User: How can a nanobody grip a patch where exposed strands and loops mix charged side chains with small nonpolar ones? The target is the UPF0235 protein HY699_03725 from a Deltaproteobacteria bacterium.

Target sequence: MSTGFLTTTPGTVRVRIRLQPRASHNRIVGWHGQALKAQVTAPPVEGEANAALVRLVARAVELPPSAVRVVGGAKSREKLVEIETVSPADVAAQLERLAGGAVRVDKPEGPD

Starting nanobody, numbered sequentially: QVQLQESGGGVVGPGGSLRLACAFSGRISEPIIAAWFRQTPGEERDFVAAIRWRNGRTSYGDFVEGRFTITRDNAKNTVNLQMNFLKPEDTADYYCAARVRLLSGPRETYWGQGTQVTVSS

Here is the predicted structure of the unmutated complex.
């Protein structure tokens, strides 16, 4: 677990996210400084962008949206997002792989 | 506001069994996730097991290797850890932890005080 990006506690992972609203795609971009950069197509209206971020993060860590909350920075591009999970270490590892591009897979040449 | 109290620790021979319990008290609506950790002196706490309260989904640390089972009891507001086939390397302080939904206020995480498990060779 890297300092400043992720914090794990019993039942939770917290991740700092820099959010870019009104983007062309909904996606996790990678680490940007001390935060995970995320893009959402939703407009920069606080409730809409935060809701889109919650859905994006939930999809990325394969959990229901109800497990994900914005717990800091509601009016800021710098969000603190909390993920409730029985496996904080696994979720943290998933986020680190997404941030570093380790799980980004080019189209396979053969059958998947 | 919320207290977690472990019990069931003790001394047992190799291959033996123990059952730990952790009782939740205070102004709690319900647990969200309950977990067990263990710690030996000079080391950081190791994850042992966790359970999601509402659906019973579980997770275990790799070293458990099927020997321990976490369960919850809604009626008693407890989480339990059945430990079988204990080894000397399982000797540690065992801590209960929980993320809880309070009757009012934000969700919070609490730790118990720990209970010692000693597996003597």
């Amino acid at each position: 677990m890297s300092t400043g990006f992720l914090t794990t506690t019993p039942g939770t992972v917290r991740v700092r996210i820099r959010l870019q609203p009104r983007a062309s795609h909904n996606r996790i971009v990678g680490w940007h400084g001390q935060a995970l950069k995320a893009q959402v197509t939703a407009p920069p209206v606080e409730g809409e962008a935060n809701a889109a971020l919650v859905r994006l993060v939930a999809r990325a860590v394969e959990l229901p949206p109800s497990a994900v909350r914005v717990v800091g920075g509601a009016k800021s591009r710098e969000k603190l997002v909390e993920i409730e999970t029985v496996s904080p270490a696994d979720v943290a590892a998933q986020l680190e792989r997404l941030a570093g591009g380790a799980v980004r897979v080019d189209k396979p040449e053969g059958p998947d | 506001q919320v207290q977690l109290q472990e019990s069931g620790g003790g001394v047992v021979g190799p291959g033996g069994s123990l059952r730990l319990a952790c009782a939740f008290s205070g102004r709690i609506s319900e647990p969200i996730i309950a977990a067990w950790f263990r710690q030996t002196p000079g080391e950081e706490r190791d994850f042992v097991a966790a359970i999601r309260w509402r659906n019973g989904r579980t997770s275990y640390g790799d070293f458990v290797e099927g020997r321990f089972t976490i369960t919850r009891d809604n009626a008693k507001n407890t989480v339990n850890l059945q430990m079988n086939f204990l080894k000397p390397e399982d000797t540690a302080d065992y801590y209960c932890a929980a993320r809880v939904r309070l009757l009012s206020g934000p969700r919070e995480t609490y730790w118990g005080q720990g209970t010692q498990v000693t597996v003597s060779s």

Model: It has to pair the charges while covering the nonpolar surface. In the starting model, binder Arg99 and Arg107 form salt bridges with target Glu84, and binder Arg52 hydrogen-bonds to its backbone. Binder Ile33 and Ala50 meet target Val86, while binder Phe37, Ala97, Thr109 and Trp111 surround target Pro10. These structures and all the binding effects, however plausible, are computed rather than measured.

User: Will Trp53→Ile with Arg101→Lys let the binder engage the target more strongly?

Model: Yes, more strongly, by prediction. Neither position, in CDR2 and CDR3 respectively, holds a steady target contact before or after, so contacts don't explain the gain. Both mutations carry forward.

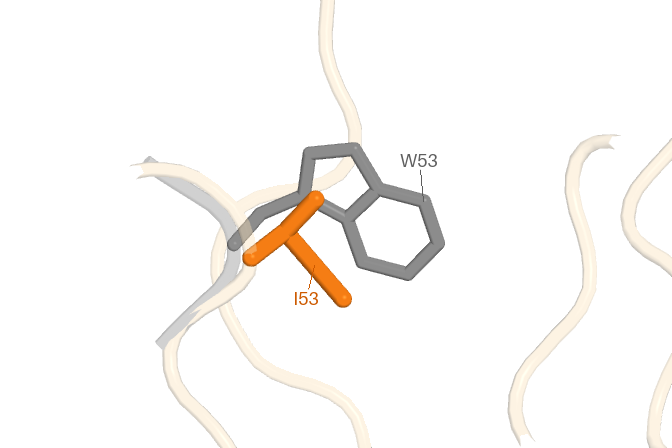
Trp53→Ile has no target residue near enough to draw; close-ups show old side chains in gray, new ones in orange and target residues in blue. Throughout, dashed lines are the polar contacts of just the one model drawn; the description keeps to bonds found in a majority of the models.

User: What are Ile33→His, Ala97→Tyr and Thr109→Ile likely to do to binding?

Model: Likely diminish it greatly, and no reliable pose emerges. Binder Ile33 in CDR1 lies against target Gly11, Glu84, Thr85 and Val86, and the other two, in CDR3, touch target Pro10. A polar histidine or bulky tyrosine may fit poorly there. The best design so far stands.

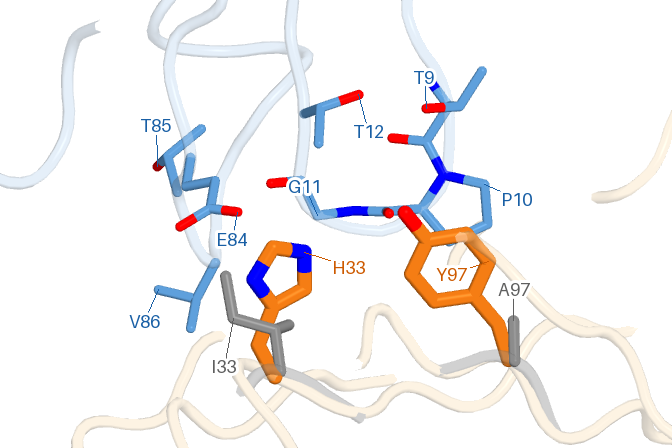
Ile33→His and Ala97→Tyr, overlaid on the earlier pose near target Pro10, Gly11 and Val86.

User: Suppose someone swaps in Ile33→Leu, Arg57→Tyr and Arg99→Lys. Is that an upgrade?

Model: No, a large predicted downgrade, with no dependable pose. Binder Arg57 in CDR2 only grazes target Val86, but Arg99 in CDR3 bridges target Glu82 and Glu84. Lysine keeps the charge without arginine's broad hydrogen-bonding head, and leucine branches differently from isoleucine. Either could matter.

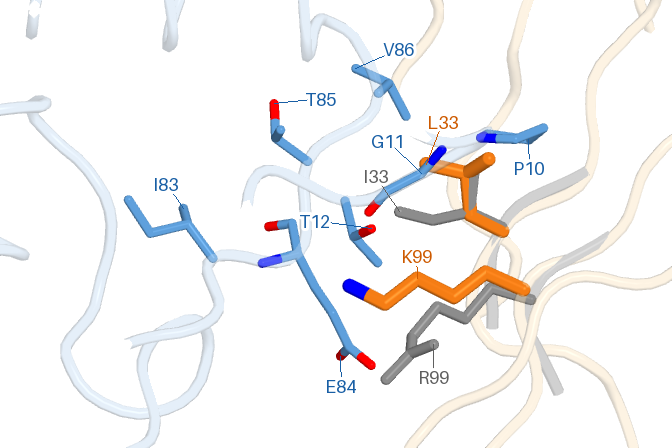
Arg99→Lys and Ile33→Leu, overlaid on the earlier pose near target Thr12, Glu84 and Val86.

User: Is the Ile32→Gly, Ala50→Phe variant a gain, a loss or neutral?

Model: A heavy predicted loss, leaving the pose uncertain. Glycine removes the CDR1 side chain resting on target Glu84, while phenylalanine may overfill the space between CDR2 and target Val86.

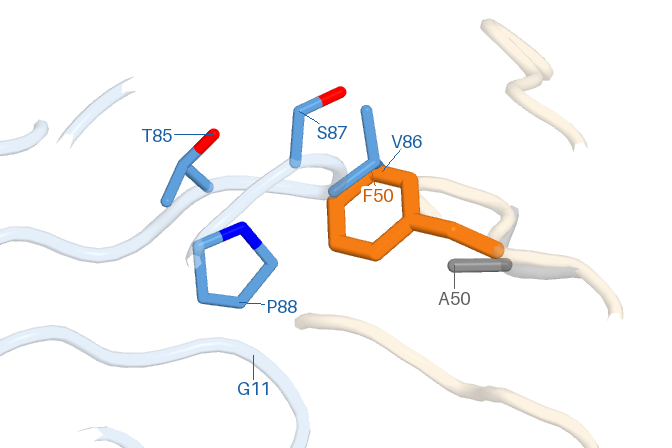
Ala50→Phe, overlaid on the earlier pose near target Thr85, Val86 and Ser87.

User: What verdict would you give Ile33→Leu, Ser59→Gly and Arg99→Lys?

Model: Unfavorable; predicted binding drops sharply and the pose shifts. Binder Leu33 touches only target Pro10 and Gly11, Lys99 makes no salt bridges, and Gly59 in CDR2 lacks serine's hydrogen bond to target Ser87. Binder Ile32 and Arg52 also release target Glu84, which a new contact between binder Phe47 and target Pro88 apparently cannot offset.

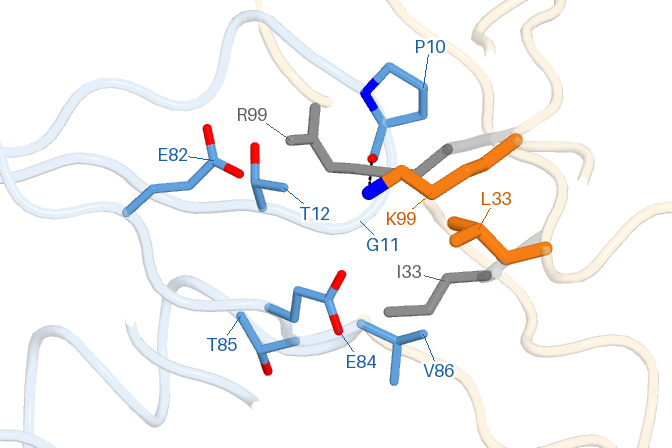
Arg99→Lys and Ile33→Leu near target Pro10, Gly11, Glu82 and Glu84.

User: Will Arg57→Lys, Val100→Ile and Ser104→Asp strengthen engagement?

Model: Yes, the prediction is stronger binding. Binder Lys57 settles against target Val86, which arginine only brushed, perhaps using its flexible hydrocarbon stem. The two CDR3 positions make no steady target contact either way, and no mutation can be credited alone. This becomes the best design so far.

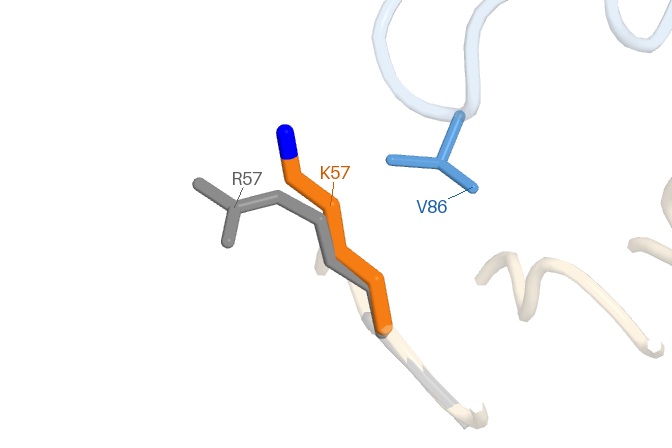
Arg57→Lys beside target Val86.

User: What are Arg99→Glu, Arg107→Ile and Thr109→Asp likely to do?

Model: Likely weaken binding severely, with no trustworthy pose. Both CDR3 arginines pair with target Glu84. They also sit near like charges, target Arg14 and Arg69, but relieving that repulsion probably counts for little beside losing the salt bridges and bringing acids toward the target's glutamates.

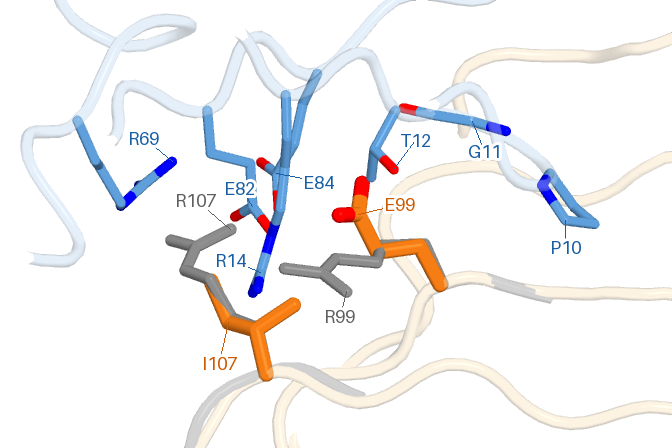
Arg99→Glu and Arg107→Ile, overlaid on the earlier pose near target Arg14, Arg69, Glu82 and Glu84.

User: Would Pro31→Val with Pro106→Arg be an upgrade?

Model: Yes, a predicted upgrade, and both are kept. Neither position touches the target steadily, before or after. Removing prolines might let CDR1 and CDR3 settle differently, but the contacts offer no explanation.

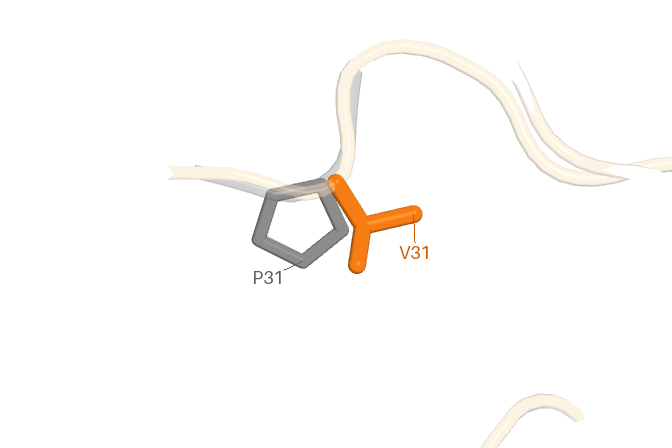
Pro31→Val, with no target residue near enough to draw.

User: How would you label Ser59→Arg, Ala97→Arg and Thr109→Gly: gain, loss or neutral?

Model: A large predicted loss, without a convincing pose. Long, charged arginines replace small binder residues lying against target Val86 and Pro10, where room may be short. The serine that hydrogen-bonds to target Ser87 is gone, and glycine offers target Pro10 no side chain.

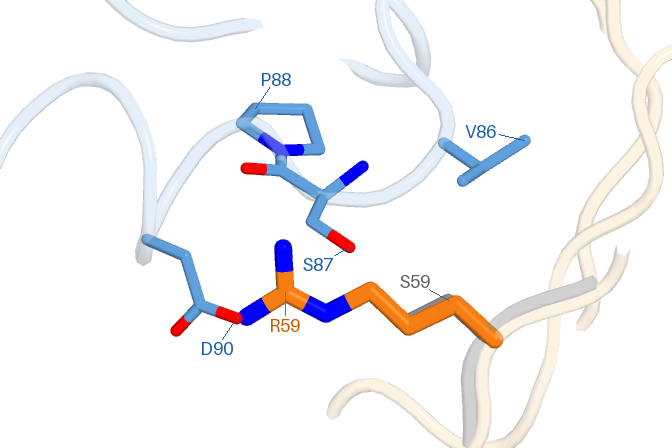
Ser59→Arg, overlaid on the earlier pose near target Val86, Ser87 and Asp90.

User: What is your verdict on Arg52→Leu with Arg107→Asp?

Model: Strongly unfavorable in the prediction, and no clear pose forms. Both arginines hold target Glu84, one from CDR2 by its backbone and the other by its carboxylate. Leucine's side chain cannot hydrogen-bond, and aspartate would be expected to repel the glutamate.

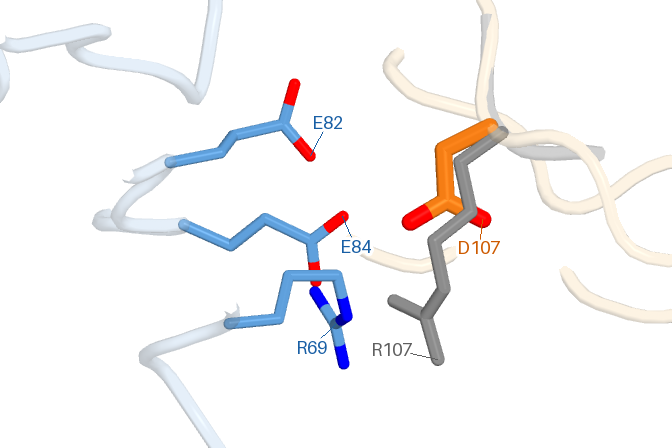
Arg107→Asp, overlaid on the earlier pose near target Arg69, Glu82 and Glu84.

User: Will Ile51→Val and Arg99→Ile give a stronger hold?

Model: No, predicted binding is far weaker and the pose is unresolved. Binder Ile51 in CDR2 merely skims target Val86, so suspicion falls on position 99, where isoleucine cannot pair with target Glu82 or Glu84. That remains an inference.

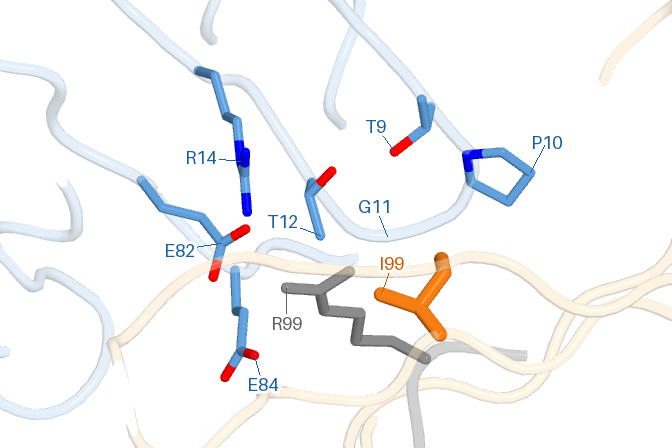
Arg99→Ile, overlaid on the earlier pose near target Thr12, Glu82 and Glu84.

User: What is the likely effect of Ile33→Tyr, Lys57→Asn and Thr58→Lys?

Model: Likely much poorer binding, with no settled pose. Tyrosine may be too large for binder Ile33's place between target Gly11 and Val86. Asparagine shortens the side chain reaching that valine, which binder Thr58 in CDR2 hardly meets.

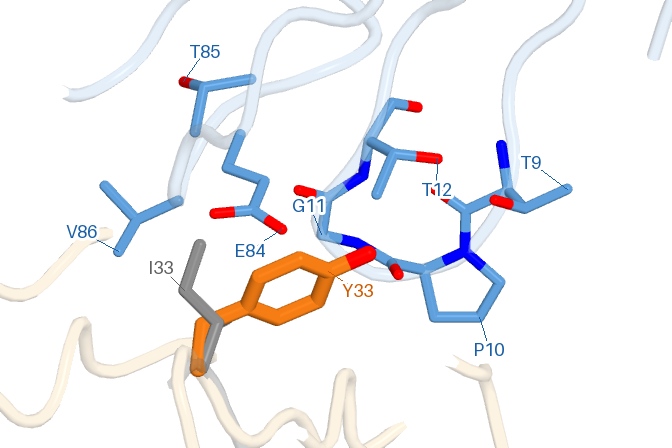
Ile33→Tyr, overlaid on the earlier pose near target Gly11, Glu84 and Val86.

User: Suppose Ala50→Val and Thr58→Glu go in. Is that an upgrade?

Model: No, a steep predicted downgrade, and the pose is unreliable. Binder Ala50 already touches target Val86, so even valine may crowd it, as phenylalanine might. The new charge at neighboring-strand position 58 could also contribute.

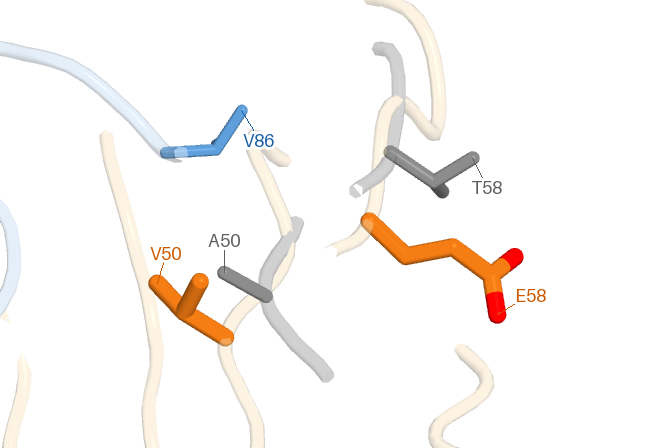
Ala50→Val and Thr58→Glu near target Val86.

User: Gain, loss or neutral for Ile32→Arg with Lys57→Phe?

Model: A predicted loss, plain though not drastic. Binder Arg32 keeps the contact with target Glu84 and adds salt bridges to it and to target Asp112. Binder Phe57 touches target Val86 and Glu109. These added contacts don't explain the decline, and neither mutation is kept.

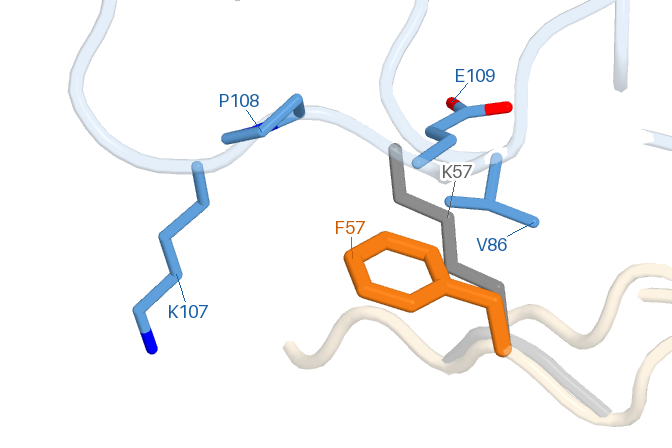
Lys57→Phe near target Val86, Pro108 and Glu109, with the old binder overlaid on the new pose.

User: What verdict do Ile33→Leu, Thr58→Ser and Ser59→Leu get?

Model: Unfavorable; predicted binding falls a long way, with no credible pose. Leucine at 59 cannot supply serine's hydrogen bond to target Ser87. Leucine at 33 again accompanies a large drop, suggesting that shape matters beside target Val86, though it never appears alone.

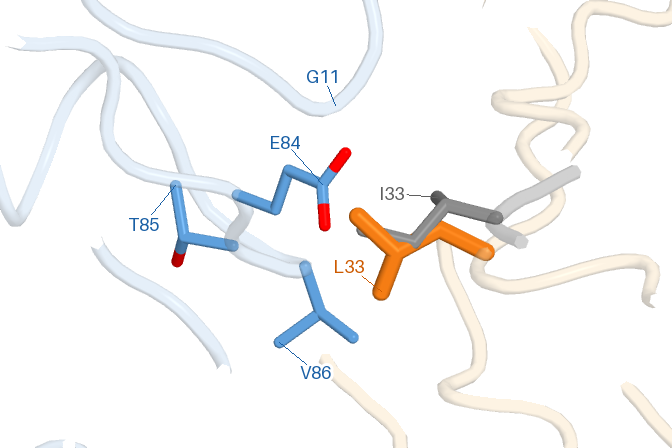
Ile33→Leu near target Gly11, Glu84, Thr85 and Val86.

User: Will Ser59→Gln, Arg99→Gln and Thr109→Glu make the binder engage more strongly?

Model: No, much less strongly by prediction, and in a different pose. Binder Gln99 trades the glutamate salt bridges for a hydrogen bond to target Asp90, and Gln59 just grazes target Pro10. Binder Glu109 leaves that proline for target Leu63, Thr85 and Val86, hydrogen-bonding to the last two. The new arrangement seems a poor substitute for the charge pairing.

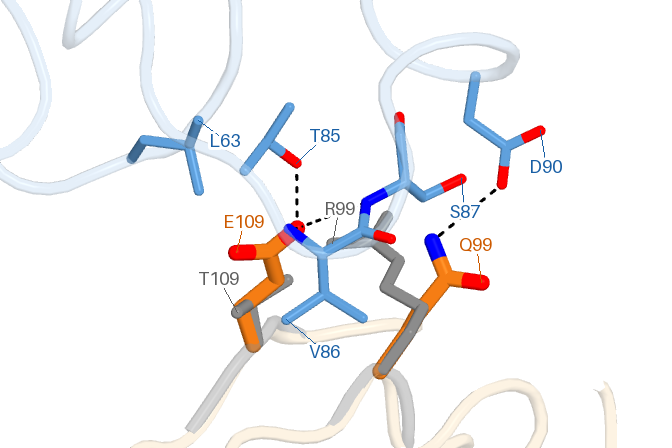
Arg99→Gln and Thr109→Glu near target Leu63, Thr85, Val86 and Asp90, with the old binder overlaid on the new pose.

User: What are Ile51→Trp, Arg107→Lys and Thr109→Ser likely to do?

Model: Likely diminish binding greatly. Binder Lys107 keeps a salt bridge to target Glu84, Arg52 gains one, and Ser109 hydrogen-bonds to the backbone of target Pro10, while Trp51 still only skims target Val86. Yet binder Ile32 and Ile33 lose target Glu84, and framework Phe37 slips from target Pro10 to Thr8. The lost packing may outweigh the polar gains.

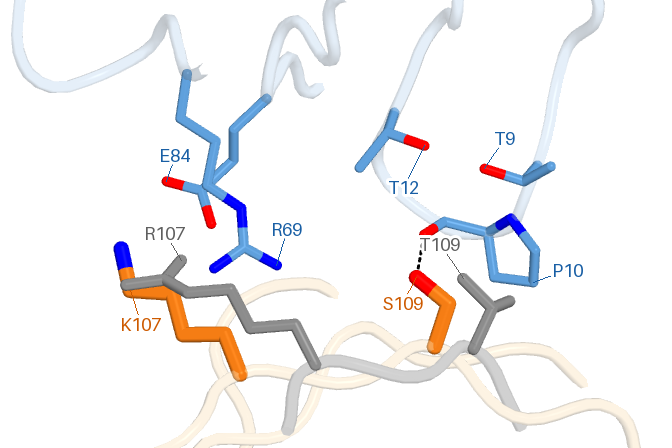
Arg107→Lys and Thr109→Ser near target Pro10, Arg69 and Glu84.

User: Which design is best overall?

Model: The one carrying Pro31→Val, Trp53→Ile, Arg57→Lys, Val100→Ile, Arg101→Lys, Ser104→Asp and Pro106→Arg. It is predicted to bind far better than the start, with a confidently modelled interface.

Final sequence: QVQLQESGGGVVGPGGSLRLACAFSGRISEVIIAAWFRQTPGEERDFVAAIRIRNGKTSYGDFVEGRFTITRDNAKNTVNLQMNFLKPEDTADYYCAARIKLLDGRRETYWGQGTQVTVSS

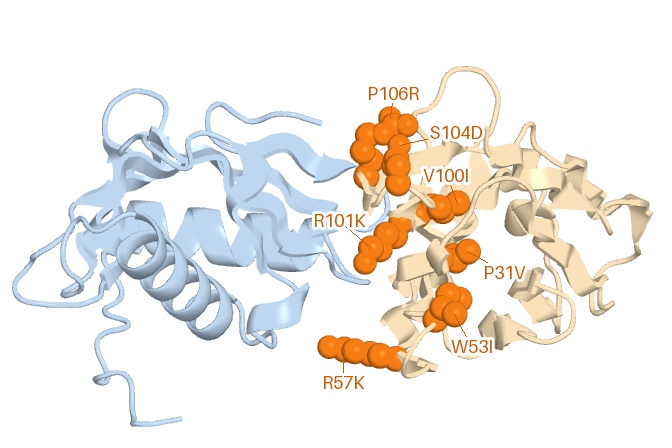
The final complex, with the target pale blue, the binder pale orange and side chains that differ from the start as orange spheres.

User: So what does this target want from a binder?

Model: The predictions favor arginines at binder positions 99 and 107 for the target's Glu82 and Glu84 patch, and Arg52 for the Glu84 backbone. They favor nonpolar Ile32 against target Glu84, and Ile33, a small Ala50 and Lys57 around target Val86, with Ser59 hydrogen-bonding to target Ser87. Target Pro10 suits compact binder Ala97 and Thr109 alongside aromatic Phe37 and Trp111.

They argue against neutralizing or reversing those arginines, enlarging the small residues, or assuming that similar side chains are interchangeable. Because mutations come in groups, each preference is an inference. The predicted gains come from the rim and from loop positions without steady target contact, with the central contacts left intact.